User: The target is a Sll1388-like universal stress protein from Veneridae, possibly a single domain of it, and the binder is an 88-residue minibinder. Where do they meet?

Target: MAEGNAQRKVLIAMDGSKHATGAFEWFVKNMYKDSDTVIMVYCAESGDNLIQFSQLENPSVIPTMIAEHDKEVQKVLQTIDDIAKKHKVEHTVERLHQPAGESIVKAARDHKADIIVCGTRGLGVIRRTIMGSVSDYIVHHSHVPVLVCKLEDVTSE

Starting binder: SLEERKEEILEVLKKYVEEFKKRLEEEGITNEEYEEFIKAMKEGLYYSEKIEKEKFEIIMEIYYDFIDKLEKNIVEEFKKLIEELEKQ

In silico complex, binder last:
């Protein structure tokens, strides 16, 4: 019987926090198939690394700023890679740039992913909704099914 | 020499910075609008009440194209330079 050899591609959006790895681990425990290929993507949040106008006028500090940010991003990418290896999941890890929602949907198209898995963003006072702006964007713009994992209910007890 | 490599990196950096500033100017993006864009991005926002939505999106495209070029063409050479300096 020659049918059923198609490999499912799962794109998993990681935000670099320990809470975010819970979406990956939940997916692996409950939905992952041995034939799956997992594409783990990380879009680093903007922070103090953004290049201000004054630095454009005196740019010699810019390479240091970017290199230090890249070093932190590489640490997160390595952590993501280690987590996937611990669970013995066939995977790739890819860094994406802001804006996160658009980049995640584009990556899913470019890789021909069959499903996108993402978590909710953190719960600040002004963000007490089920979905953050990034996952809301993904749900609205994805051409494939989206699984949104809300794991704070599991860990907050 | 390490000093010659440092100067070469800085010259290429200045070139990319000038190209970036020129692209901003060509799109009619003021320094004030650029600074408002940066402020919004630091707050994790994809918009600013002080910048038209379409213009904000144009700034973002230009900015991240610039960052991508720096990462591809400058940062790796800069890291190699730092590694050589640390071997003293």
């Amino acid at each position: 019987m020659a049918e059923g050899n198609a490999q499912r591609k799962v794109l998993i959006a990681m935000d670099g926090s320990k809470h975010a790895t819970g979406a990956f681990e939940w997916f692996v425990k409950n939905m992952y198939k041995d034939s799956d290929t997992v594409i783990m993507v990380y879009c680093a949040e903007s922070g103090d690394n953004l290049i201000q106008f004054s630095q454009l006028e005196n740019p010699s500090v810019i390479p240091t700023m970017i290199a230090e940010h890249d070093k932190e991003v590489q640490k997160v990418l390595q952590t993501i890679d280690d987590i996937a290896k611990k669970h013995k999941v066939e995977h790739t890890v890819e860094r994406l740039h802001q804006p996160a929602g658009e980049s995640i949907v584009k990556a899913a198209r470019d890789h021909k992913a069959d499903i996108i898995v993402c978590g909710t963003r953190g719960l600040g006072v002004i963000r007490r909704t089920i979905m953050g702006s990034v996952s809301d964007y993904i749900v609205h713009h994805s051409h494939v099914p989206v699984l949104v994992c809300k794991l704070e209910d599991v860990t907050s007890e | 020499s390490l000093e010659e490599r440092k100067e070469e990196i800085l010259e290429v950096l200045k070139k990319y910075v000038e190209e970036f500033k020129k692209r901003l100017e060509e799109e009619g993006i003021t320094n004030e609008e650029y600074e408002e864009f940066i402020k919004a991005m630091k707050e994790g926002l994809y918009y600013s009440e002080k910048i038209e939505k379409e213009k904000f999106e144009i700034i973002m495209e230009i900015y991240y194209d610039f960052i991508d070029k720096l990462e591809k063409n400058i940062v790796e050479e800069f890291k190699k330079l730092i590694e050589e300096l640390e071997k003293q």

Advisor: The site is a largely hydrophobic run of target loops and helices from Ser46 to Lys71, together with Arg95 and the neighbouring His97–Pro99 loop. All structures and binding effects here are inferred by computation, not observed.

User: Step one edits the binder with Leu13→Phe, Glu35→Gln, Tyr46→Ile and Tyr64→Phe. What happens?

Advisor: This is expected to reduce affinity sharply, with no reliable pose. In the parent sequence, the best design so far, Leu13 touches target Pro59, Ile62 and Pro63, while Glu35, Tyr46 and Tyr64 make hydrogen bonds. Removing both tyrosine hydroxyls may hurt, but the edits cannot be separated.

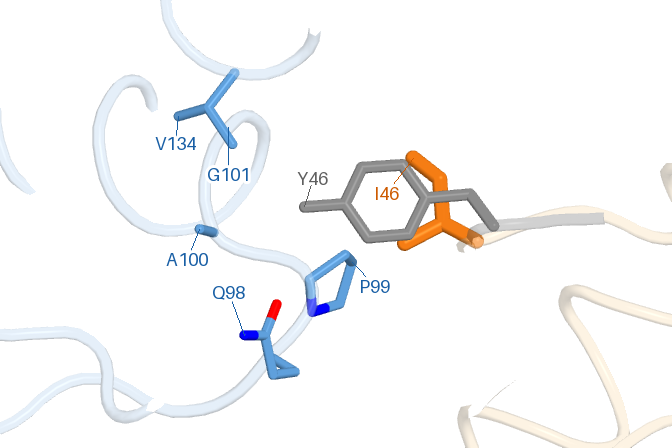
Tyr46→Ile overlaid on the parent pose near target Gln98 and Pro99, with the old side chain gray, the new one orange and target residues blue. In every panel, a dashed line is a polar contact in that particular model; the text goes by what most predictions agree on, which may be fewer bonds.

User: What about Tyr34→Gln alone?

Advisor: A far weaker binder is expected, and its placement is uncertain. Tyr34, in helix 2, hydrogen-bonds to the backbone of target Ile51 and rests against Gln52, Phe53 and Leu56. Glutamine can hydrogen-bond too, but probably lacks the reach and broad surface this patch needs.

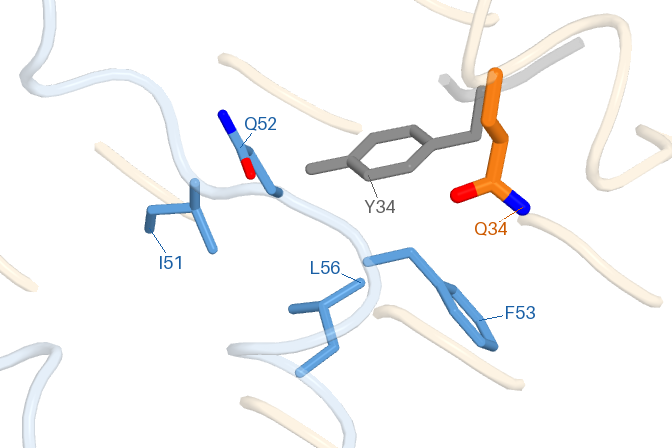
Tyr34→Gln overlaid on the parent pose beside target Ile51, Phe53 and Leu56.

User: And Met41→Thr with Tyr63→Trp?

Advisor: The pair is expected to reduce affinity greatly, and no dependable complex emerges. Both original residues contact target Leu50, and Tyr63 hydrogen-bonds to the Ile51 backbone. Threonine may be too short, or tryptophan too bulky.

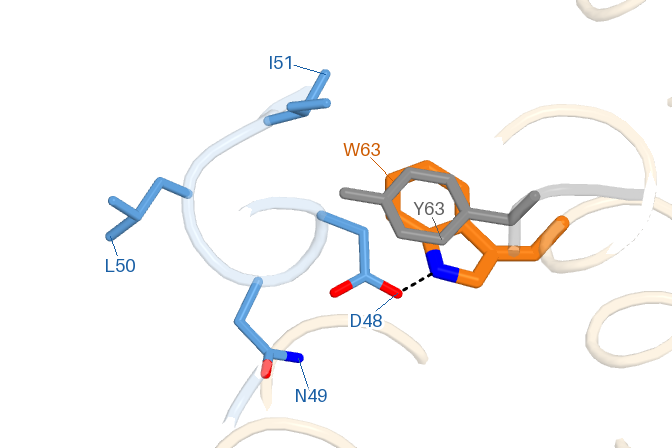
Tyr63→Trp near target Leu50 and Ile51.

User: How do Tyr34→Trp, Glu35→Val, Lys42→Glu and Met60→Gln fare?

Advisor: They are expected to give a much weaker binder, without a settled pose. Tryptophan lacks Tyr34's hydroxyl, while the other edits replace residues touching target Phe53, Leu50 and Pro99, respectively. Any could be responsible.

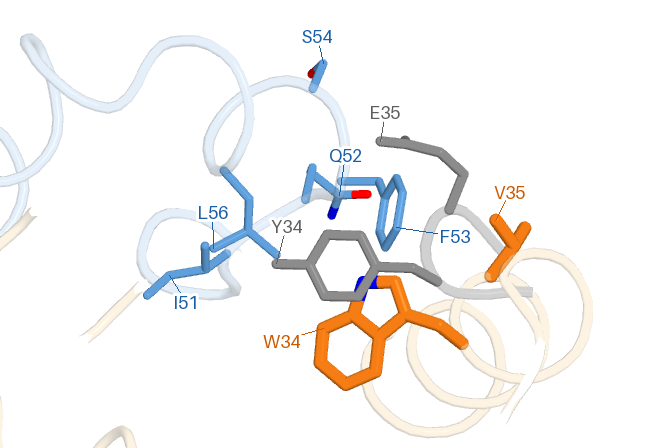
Tyr34→Trp and Glu35→Val around target Ile51, Phe53 and Leu56.

User: What does Glu71→Leu do?

Advisor: It is expected to enhance affinity, and it enters the parent sequence. Glu71, in helix 3, forms a salt bridge with target Arg95 and a hydrogen bond to His97. Leucine trades these for packing against target Ile66 and Asp70. Binder Asp68 now hydrogen-bonds to His97 and Tyr64 leans on it, although Leu70 leaves Ile66. Nonpolar packing seems worth more here than the charge pair.

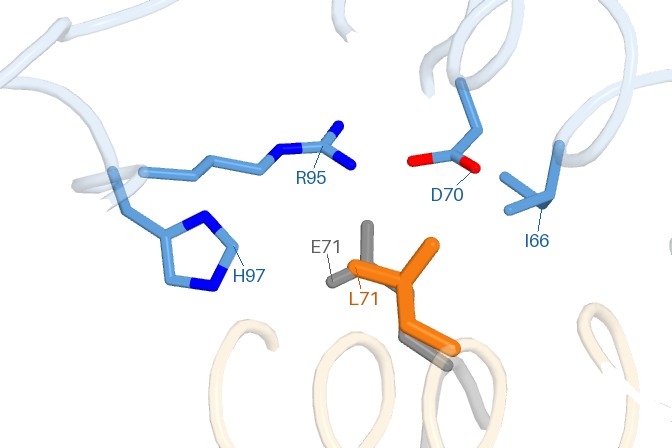
Glu71→Leu among target Ile66, Asp70, Arg95 and His97.

User: Next come Asn31→Arg, Lys42→Ile, Gly44→Trp and Tyr47→Leu.

Advisor: Expect a far weaker binder, with no trustworthy pose. Asn31 touches target Phe53 and Lys42 touches Leu50, whereas Gly44 and Tyr47 sit in a loop without lasting target contacts. Replacing glycine with tryptophan might distort that loop, though nothing isolates this.

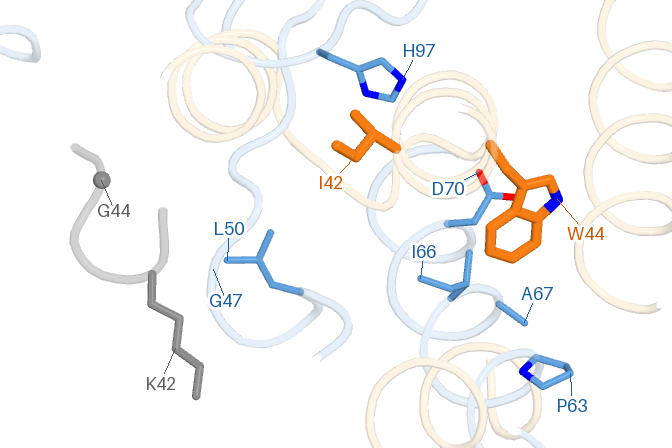
Lys42→Ile and Gly44→Trp overlaid on the parent pose, with target Leu50, Ile66 and His97.

User: What about Glu35→Ile and Tyr46→Lys?

Advisor: These are expected to reduce affinity. Position 35 keeps its contact with target Phe53, but loop position 46 moves from target Gln98 and Pro99 to Glu102 and Tyr137. Losing an aromatic ring against proline is a plausible cause.

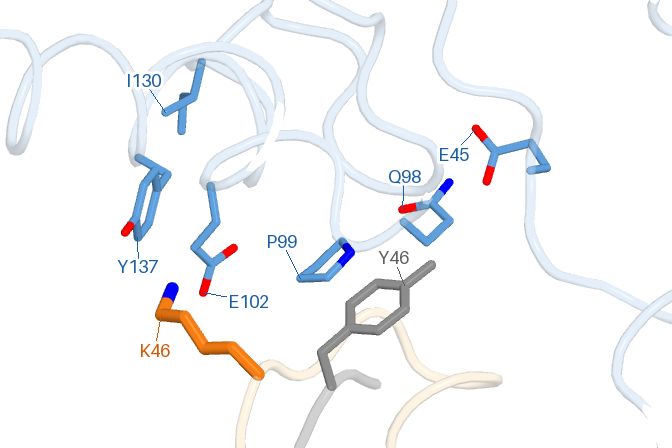
Tyr46→Lys with target Gln98, Pro99, Glu102 and Tyr137.

User: And Asn31→Lys with Ile67→Tyr?

Advisor: The result is expected to be a stronger binder, so both edits carry forward. Position 31 still touches target Phe53. Position 67, in helix 3, leaves target Ile51 to pack against Ile66 and hydrogen-bond to Asn49, while binder Tyr63 picks up Ile51 and Leu70 regains Ile66. Tyrosine's ring and hydroxyl may suit this mixed surface, but the lysine could also contribute.

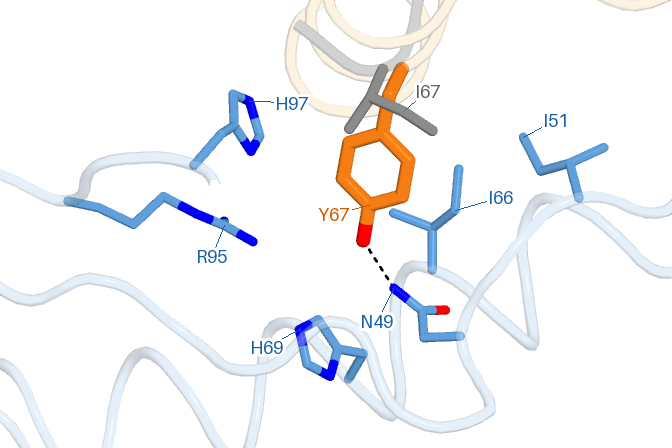
Ile67→Tyr near target Asn49, Ile51 and Ile66.

User: Does binder Glu57→Lys matter?

Advisor: Affinity is expected to stay about the same, so the parent sequence stands. Neither side chain at this helix 3 position holds a target contact, which probably explains why reversing the charge does so little.

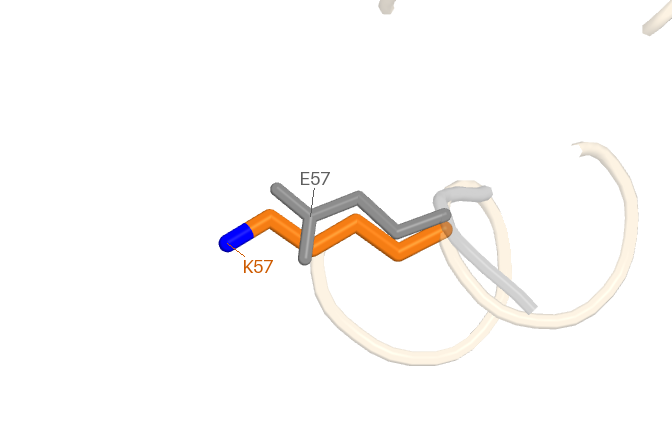
Glu57→Lys, with no target residue close enough to draw.

User: What follows from Ile38→Met, Tyr63→Val, Leu70→Phe and Phe78→Leu?

Advisor: A large drop in affinity is expected, and the pose becomes unreliable. The original residues cover target Leu50, Ile51, Ile66, Pro63 and Thr64. The replacements stay hydrophobic, so shape may matter, as may valine's inability to make Tyr63's hydrogen bond.

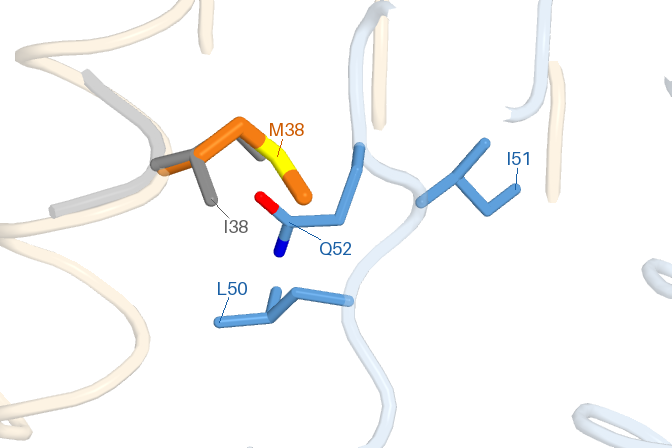
Ile38→Met overlaid on the parent pose near target Leu50, Ile51 and Gln52.

User: How about Lys31→Pro, Glu35→His, Tyr64→His and Tyr67→Gly?

Advisor: This set is expected to reduce affinity severely, leaving no credible pose. Positions 31 and 35 lie by target Phe53, Tyr64 engages His97 and Gln98, and Tyr67 spans Asn49 and Ile66. Besides altering these contacts, the set puts proline and glycine into helices, which they may destabilize.

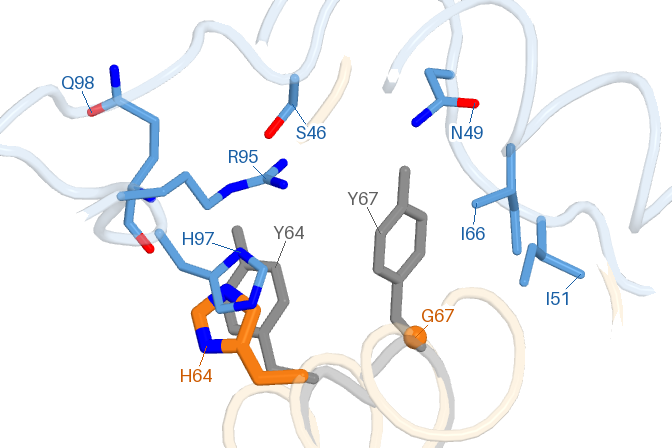
Tyr64→His and Tyr67→Gly overlaid on the parent pose near target Asn49, Ile66, His97 and Gln98.

User: And Met41→Lys, Lys42→Arg, Leu70→His and Leu71→Val?

Advisor: The variant is expected to be a much weaker binder, in a shifted pose. Lys41 still reaches target Leu50 and Arg42 only grazes the target. His70 loses target Ile66, and Val71 moves from Asp70 to Ile51. Binder Tyr46 and Tyr64 also lose contacts with the His97–Gln98 loop, which gains elsewhere apparently cannot offset.

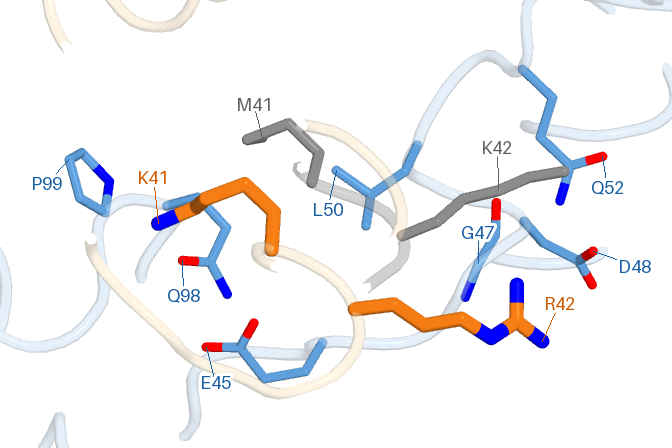
Lys42→Arg and Met41→Lys near target Glu45, Leu50 and Gln52.

User: What does Tyr67→Asp do by itself?

Advisor: It is expected to reduce affinity drastically, and the binder finds no convincing position. Tyrosine reaches target Asn49 and Ile66, and the earlier isoleucine packs against Ile51. Both offer nonpolar bulk, which short, charged aspartate probably cannot replace.

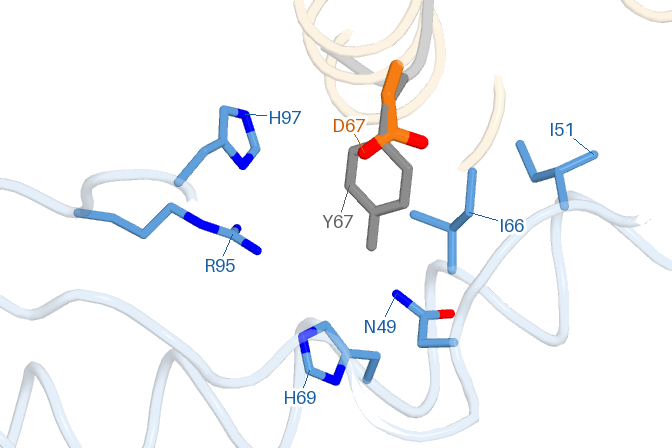
Tyr67→Asp overlaid on the parent pose near target Asn49, Ile51 and Ile66.

User: What about Leu45→Lys, Lys69→Ile, Glu77→Pro and Lys80→Glu?

Advisor: Together they are expected to enhance affinity, and all join the parent sequence. None has a steady target contact before or after, so the effect looks indirect. In helix 4, binder Ile82 takes over target Pro63 and Thr64 from Phe78, and Glu86 forms a salt bridge with target Lys71, while binder Lys79 loses its bridge to Asp70. Proline in the preceding loop might reposition the helix, but no edit is tested alone.

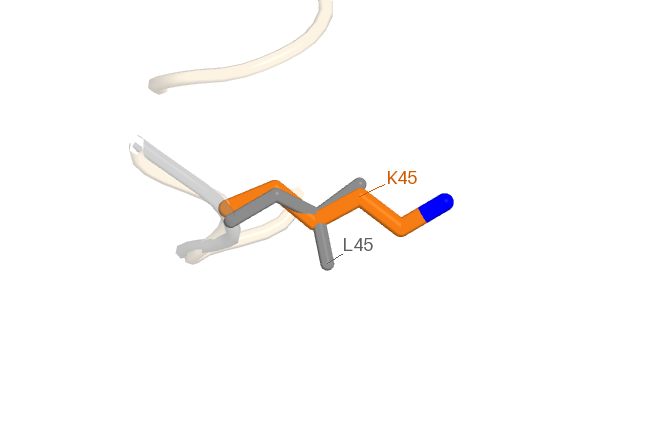
Leu45→Lys, with no target residue close enough to draw.

User: And Tyr64→Gly?

Advisor: A far weaker binder is expected. Tyr64 lies against target His97 and Gln98 and hydrogen-bonds to the Gln98 backbone. Glycine keeps none of this and may loosen helix 3. The salt bridge from binder Glu86 to target Lys71 also disappears.

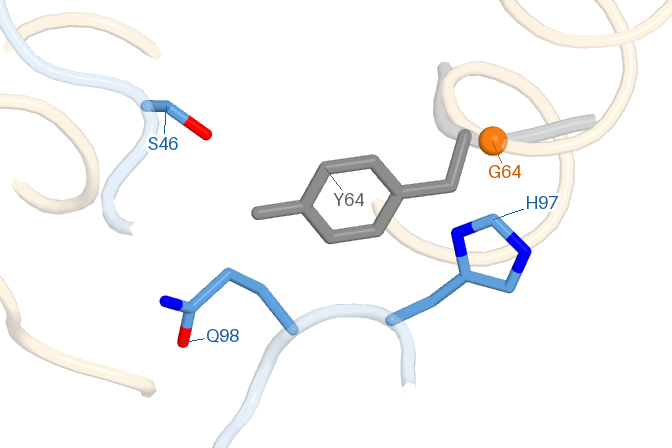
Tyr64→Gly beside target Ser46, His97 and Gln98.

User: Which design is best overall?

Advisor: The one combining Asn31→Lys, Leu45→Lys, Ile67→Tyr, Lys69→Ile, Glu71→Leu, Glu77→Pro and Lys80→Glu. It is expected to be a far stronger binder than the start, with a confidently predicted interface.

Final binder: SLEERKEEILEVLKKYVEEFKKRLEEEGITKEEYEEFIKAMKEGKYYSEKIEKEKFEIIMEIYYDFYDILLKNIVEPFKELIEELEKQ

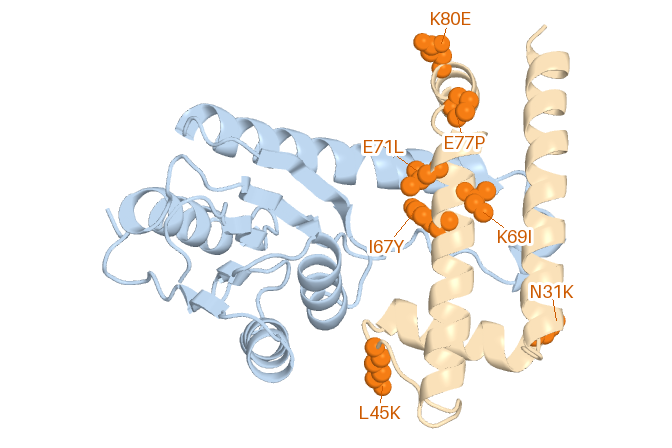
The final complex, with the target pale blue, the binder pale orange and side chains differing from the start as orange spheres.

User: What does this target want from a binder?

Advisor: The predictions favor broad hydrophobic packing anchored by tyrosines. Single edits support binder Tyr34 against target Ile51, Phe53 and Leu56, Tyr64 against His97 and Gln98, and Tyr67 and Leu71 near Ile66. With less direct evidence, they favor keeping Tyr46 by target Pro99, Tyr63 by Ile51, and nonpolar side chains at binder positions 38, 41, 70 and 82. Binder position 57 tolerates either charge. They argue against glutamine at 34, glycine at 64, aspartate at 67, and keeping glutamate at 71 merely for its salt bridge.